The surface this nanobody covered ran from a stretch of strand through a short helix and into a loop, where hydrophobic side chains sat between arginines. It belonged to a redoxin domain-containing protein from an unclassified Oscillochloris. Every structure and outcome here was predicted by computation, and none was measured in an assay.

The target sequence: MERKLNTTRPRLSVGNVVPNFTLKDLNDEPISRGAYRVLRHLVLVLLPNISAATQTYIEELRDSYATIHAAEGEVLVLIGEPVAQAAEVYAELDTPFHILIDSEKAVSAKFLPEGAGYGIFILDRYGALHAQWVLSAPPFPPVEDVVEWIEAIDNQCTL

The starting nanobody: EVQLVESGGGLVQAGGSLRLSCAASGFTISNELLYWYRQAPGKEREWVAAINRFGETRYADSVKGRFTISRDNSKNTVYLQMNSLKPEDTAVYYCNVEDVWDDPEGRQYWGQGTQVTVSS

The two are predicted to dock like this:
Amino acid sequence: MERKLNTTRPRLSVGNVVPNFTLKDLNDEPISRGAYRVLRHLVLVLLPNISAATQTYIEELRDSYATIHAAEGEVLVLIGEPVAQAAEVYAELDTPFHILIDSEKAVSAKFLPEGAGYGIFILDRYGALHAQWVLSAPPFPPVEDVVEWIEAIDNQCTL
Amino acid sequence: EVQLVESGGGLVQAGGSLRLSCAASGFTISNELLYWYRQAPGKEREWVAAINRFGETRYADSVKGRFTISRDNSKNTVYLQMNSLKPEDTAVYYCNVEDVWDDPEGRQYWGQGTQVTVSS
């Protein structure tokens, strides 16, 4: 069942509050990580470009979104593509979560070491990092593992 | 200059209701994270409620089901509707605005507070 992931050494440490950022979504609306503080746990998904693998993963996140949202989680996807390209492709995915444009990769550089293009970060509602996958290439961790992390965090925060 | 001015506090009997208002000036609240806090005498300030720009809300367990936070962006104002008030709700109530744009934590702005006293 377990597939091998192309992991690299992370830049961020579990237990620390991660950097804030504000990026525009596909509709030119500014969305901040900090806007969810106190409200929702976060799944941050950092992707360098559009590809079949990244589209498939976004679709899997979409299919699990109701479960993530019920555990008081939210999903933000950051794409390192120009807005024009990303908007045309991702508008058809009809995601219930925001897709944000990090075309200069300035935000991704705060989260990822040089040489890693991909990251998945699990935050509690206060912005503290609970889990991360820092990857040089696909494949990605199963979305079921992401869901399990959000559910575990929410159970702890309720107490 | 940024200012937050709370109003609507007062003396009320247990079981009663009050509506607090917090009017902001010098900046626009529409994209900001908004909170109510309260501080009873001799106690630390405690979080009561939050609302974000998307209208999502969360409440402290002690007030859940009785209090409702809301915002009116056209009036640059945040509200706290307080129903079924109890003597333990007696406190100075503060609104707080968090600027969510800055790293790592946004700048916070506080009002001067409004007194709520619930008598039995």

Residues are numbered sequentially along each chain, not by an antibody scheme. A script chose the changes and applied each round to the best design so far.

Round 1 tried V100R in the binder's CDR3 loop. The valine lay against target S32, G34 and A35, and its backbone hydrogen-bonded to target N20. The variant was predicted to lose much of its affinity. No reliable bound arrangement emerged, perhaps because a long, charged arginine could not fit so close to the target's helix.

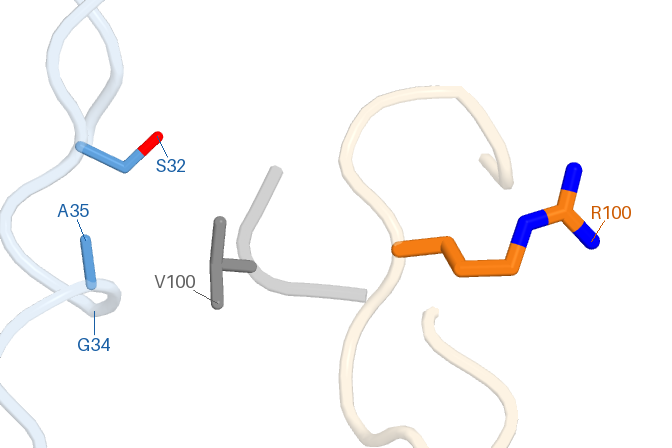
V100R laid onto the earlier design's pose near target S32, G34 and A35, with the old side chain gray, the new one orange and target residues blue. Each close-up shows one of several predicted models, with close polar atoms joined by dashes; some don't hold up in repeat predictions, and the text doesn't count them.

Round 2 made N52I in CDR2, where the asparagine rested against target L39. With N52I, the modelled binder held the target far less firmly and could not be placed with confidence. Isoleucine might seem a natural partner for leucine, but the site may have depended on asparagine's shape or polar amide.

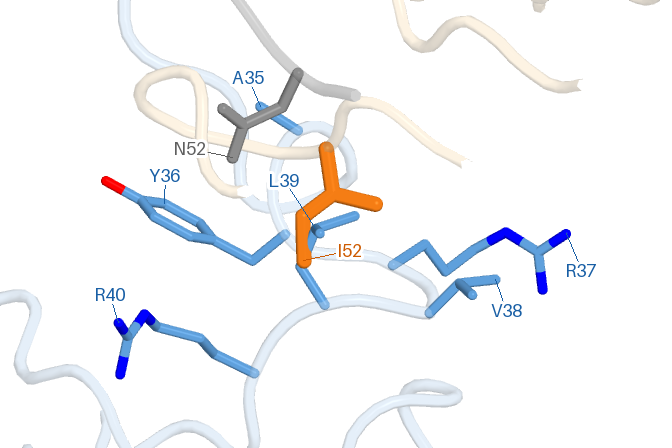
N52I laid onto the earlier pose, beside target residues A35 through R40.

Round 3 tested V100Y, replacing the valine that touched target S32, G34 and A35. This binder was a far weaker predicted hit than the starting design. Its position on the target was uncertain, and the aromatic ring was probably too bulky for the space.

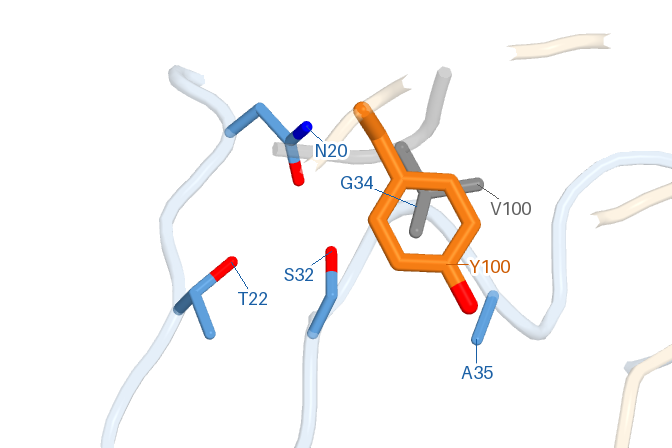
V100Y with target N20, T22, S32, G34 and A35.

Round 4 paired E98D with D102T in CDR3. Binder E98 formed a salt bridge with target R37, while the backbone of D102 hydrogen-bonded to target N20. Predicted binding came out about level with the starting design, which was retained. Both interactions survived, plausibly because aspartate kept the negative charge and a backbone bond need not depend on the side chain.

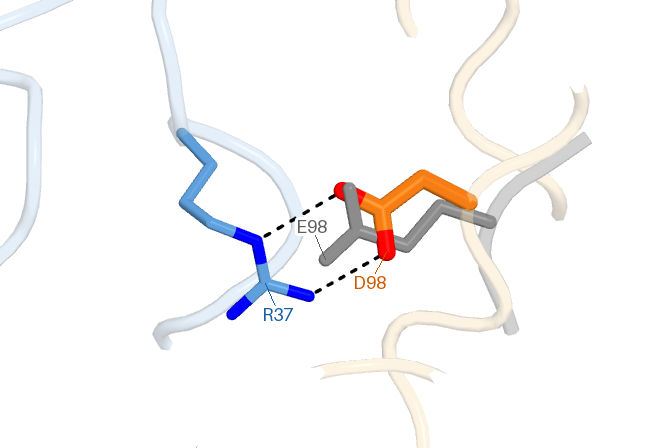
E98D with target R37.

Round 5 put lysine in place of the valine beside target S32, G34 and A35. After V100K, the computed affinity was much lower. The model offered no dependable contacts, but as with arginine, length and charge seemed poorly suited to this snug spot.

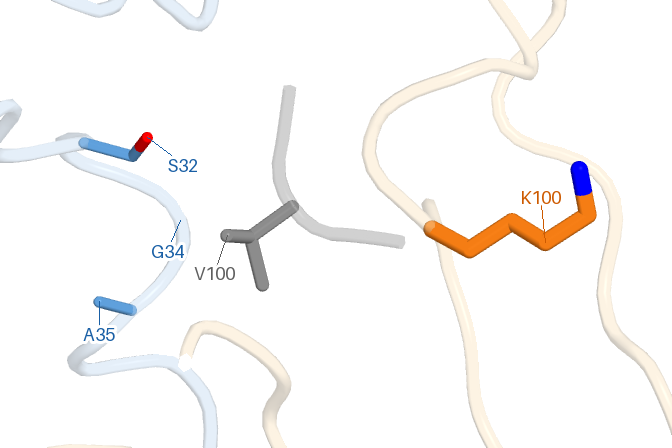
V100K laid onto the earlier pose, near target S32, G34 and A35.

Round 6 tried V100P at the same valine, with its helix contacts and backbone bond to target N20. The variant was predicted to lose a great deal of affinity, and no trustworthy complex emerged. Proline is compact, so bulk was an unlikely cause. Its ring may have restricted the loop unfavorably in this particular sequence, though there were no contacts to confirm that.

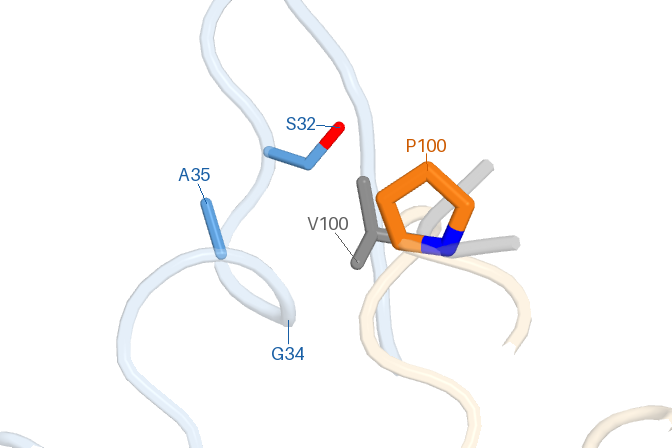
V100P laid onto the earlier pose, near target S32, G34 and A35.

Round 7 made N52V at the asparagine next to target L39. With valine there, the binder was expected to grip the target far less firmly. Its placement was unresolved, as with isoleucine, suggesting that a branched hydrocarbon could not stand in for the amide.

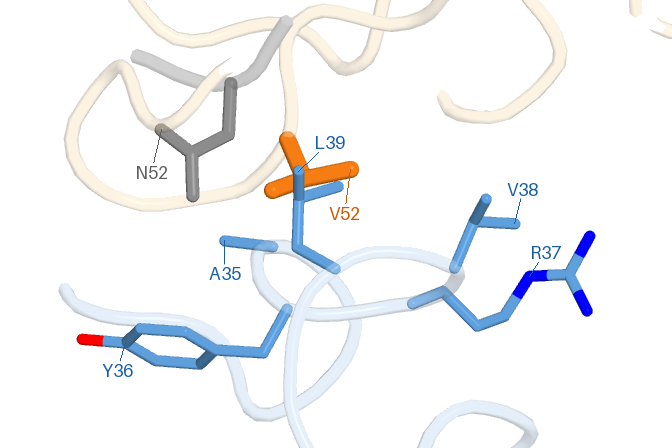
N52V laid onto the earlier pose, beside target residues A35 through L39.

Round 8 moved to CDR1 with L33Y, changing a leucine that leaned on target R37. The result was a much weaker predicted hit than the starting design. No convincing bound structure was found, possibly because the larger, rigid ring fitted poorly at the end of the target's helix.

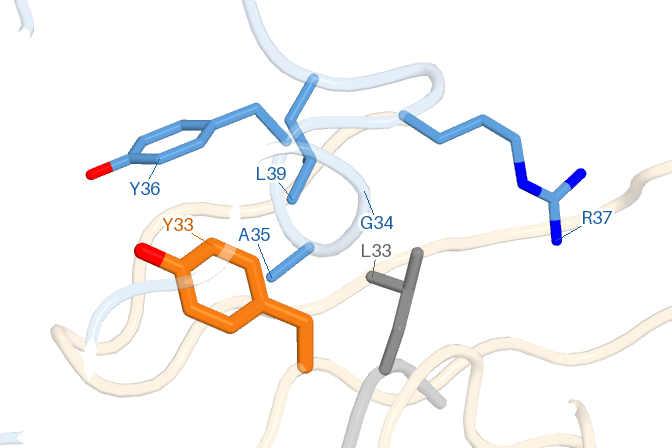
L33Y with target G34, A35, Y36, R37 and L39.

Round 9 tested F54L in CDR2, where phenylalanine nestled against target I31 and Y36. Computed binding showed a large loss, and the binder had no well-defined position. Leucine is also hydrophobic, so the broad, flat face of the ring was probably what suited this patch.

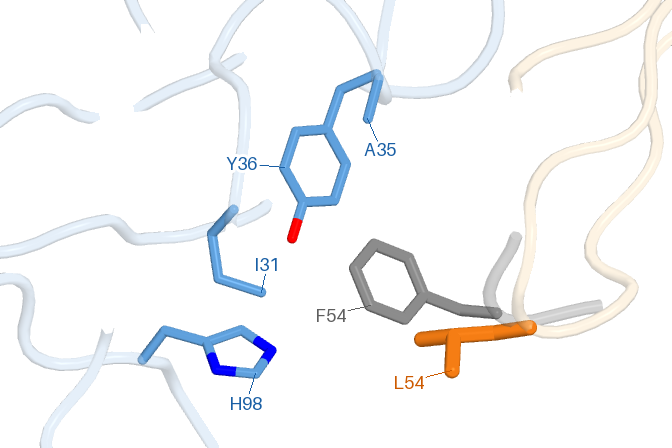
F54L with target I31, A35, Y36 and H98.

Round 10 swapped the leucine beside target R37 for glycine. After L33G, the predicted affinity was far lower, with no reliable complex to inspect. Glycine presumably left a gap and loosened the loop. Taken with tyrosine, this pointed to a site suited to a medium-sized side chain.

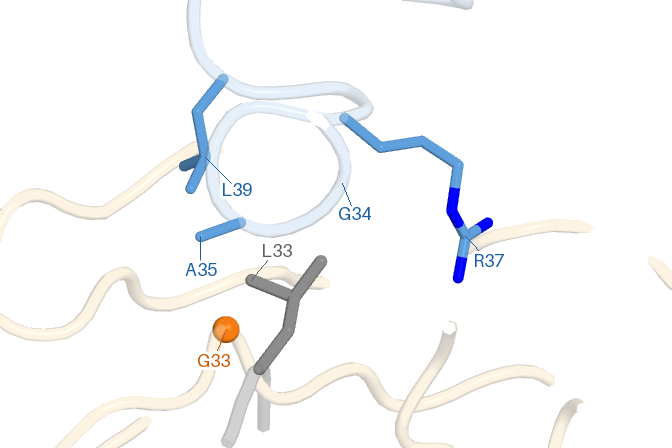
L33G with target G34, A35, R37 and L39.

Round 11 combined N52G in CDR2 with D103G in CDR3. The asparagine contacted target L39, whereas the aspartate only grazed target N20 and K110. The variant was predicted to lose much of its affinity and could not be docked convincingly. Earlier rounds made the loss of N52 the likelier cause, but the two effects could not be separated.

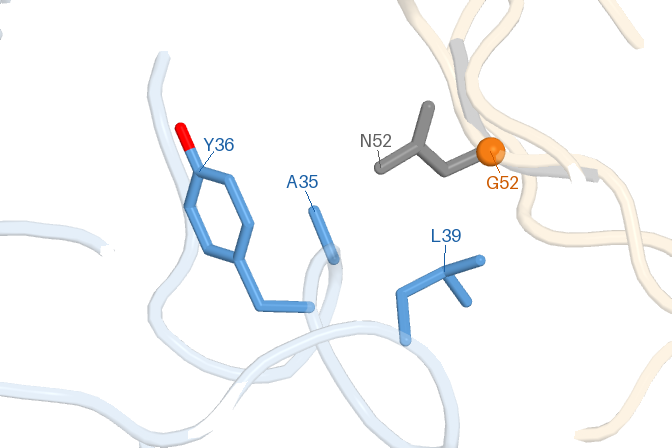
N52G laid onto the earlier pose, near target A35, Y36 and L39.

Round 12 tried N31Y in CDR1, at an asparagine with no lasting contact with the target. With N31Y, the modelled binder held the target more firmly and became the best design so far. The tyrosine reached target P30. Aromatic rings often stack well on proline, and this one likely added contact area at the edge of the interface.

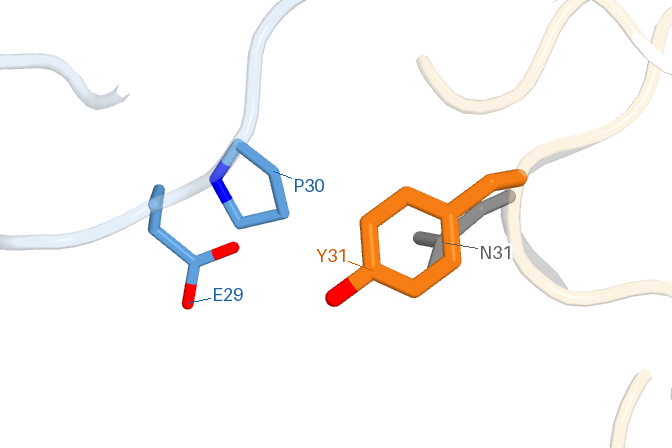
N31Y with target E29 and P30.

Round 13 added P104G to the N31Y design, changing a CDR3 proline that made no consistent target contact. This binder was a comparable predicted hit, and the change was not kept. The glycine just brushed target N20, apparently too lightly to matter.

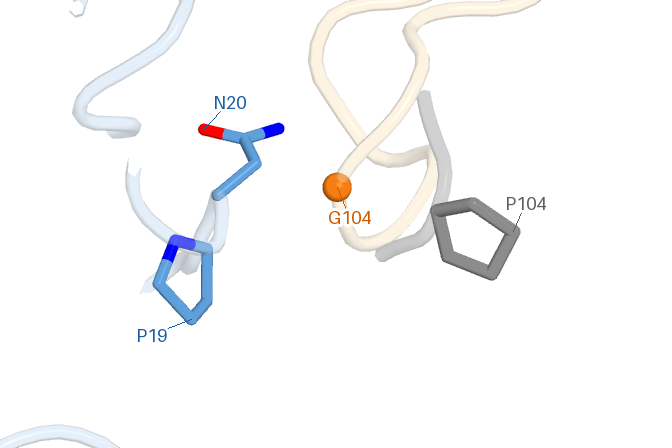
P104G with target P19 and N20.

Round 14 combined L33F in CDR1 with R58S in CDR2. The leucine now touched target A35 and R37. The arginine hydrogen-bonded to the backbone of target V38 and lay against target L39 and R125, despite sharing the latter's charge. Predicted binding fell far below that of the N31Y design, leaving no credible bound arrangement. Crowding at position 33, loss of the arginine's contacts, or both could have been responsible.

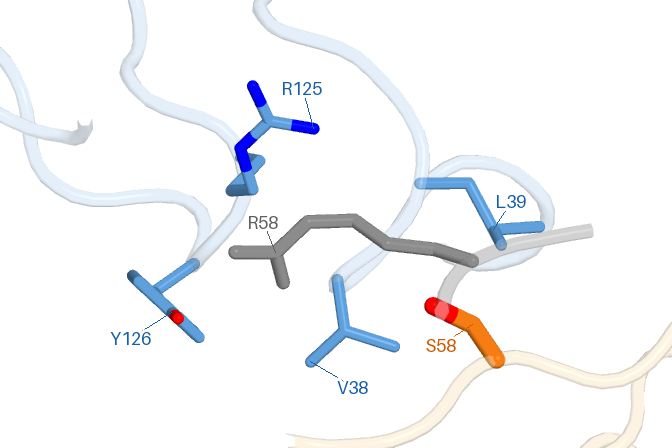
R58S with target V38, L39, R125 and Y126.

Round 15 made E56D in CDR2. The glutamate lay along target R40 and formed a salt bridge with it, but also sat near the negatively charged target E74. After E56D, the computed affinity was higher, and the change joined N31Y in the best design so far. Aspartate kept the R40 interactions, touched target L39 and was no longer close to E74, while binder A50 regained contact with L39. The shorter side chain probably preserved the attraction while easing the repulsion.

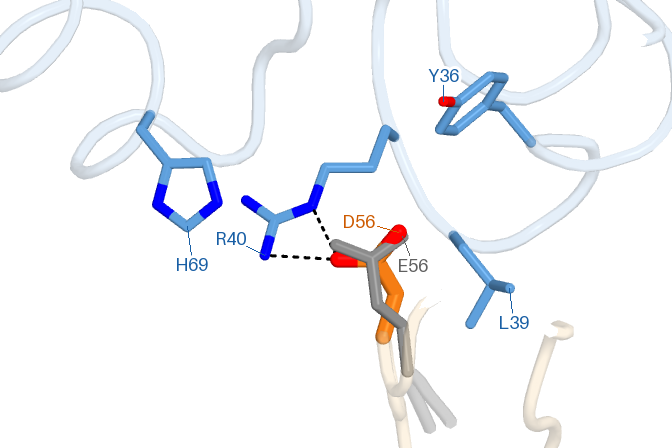
E56D with target Y36, L39, R40 and H69.

Round 16 paired V100P with P104G. The valine sat against target S32, G34 and A35, now with backbone hydrogen bonds to target N20 and S32, while binder P104 had no persistent contact. The variant was predicted to gain affinity, and both changes were kept. P100 retained the backbone bonds and the A35 contact, and G104 made no regular contact. Elsewhere, binder F54 reached target A35 and binder W101 reached target S32.

On earlier designs, V100P alone had been strongly unfavorable and P104G alone about neutral. Glycine may have given the loop the slack to accommodate a proline at position 100. However, N31Y and E56D had also arrived since round 6, so the reason for the reversal remained uncertain.

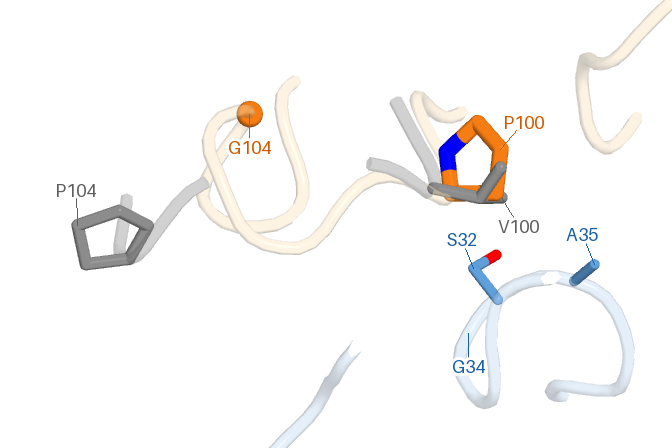
V100P and P104G with target S32, G34 and A35.

The best design overall carried N31Y, E56D, V100P and P104G. It was predicted to bind far better than the starting nanobody, with a confidently modelled interface.

The final sequence: EVQLVESGGGLVQAGGSLRLSCAASGFTISYELLYWYRQAPGKEREWVAAINRFGDTRYADSVKGRFTISRDNSKNTVYLQMNSLKPEDTAVYYCNVEDPWDDGEGRQYWGQGTQVTVSS

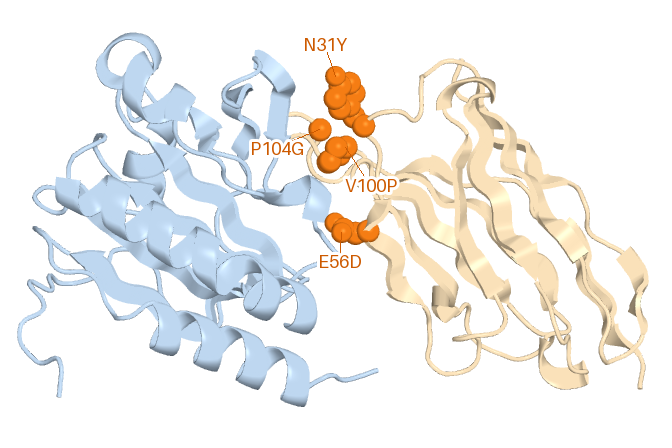
The whole final complex, with the target pale blue, the binder pale orange and the side chains that differ from the start as orange spheres.

Along the target's strand, the predictions favored aromatic side chains. Binder Y31 covered target P30 and hydrogen-bonded to target E29, while binder F54 lay against target I31 and the adjoining helix. At that helix they favored a close fit, with leucine at binder position 33, a compact residue at 100 and asparagine at 52. In the final model, N52 hydrogen-bonded to the backbone of target A35, which may explain why its replacements fared poorly.

Around the target's loop, the predictions favored acids facing arginines: glutamate or aspartate at binder position 98 for target R37, and the shorter aspartate at 56 for target R40. Binder Y35 and W47 also covered target V38, binder R53 paired with target E29, and binder R58 and W101 added hydrogen bonds and packing, though none of these was tested alone.

The models argued against long or bulky side chains at binder position 100, tyrosine or glycine at 33, and giving up the amide at 52 or the ring at 54. They favored proline at 100 only in the design that also carried Y31, D56 and G104.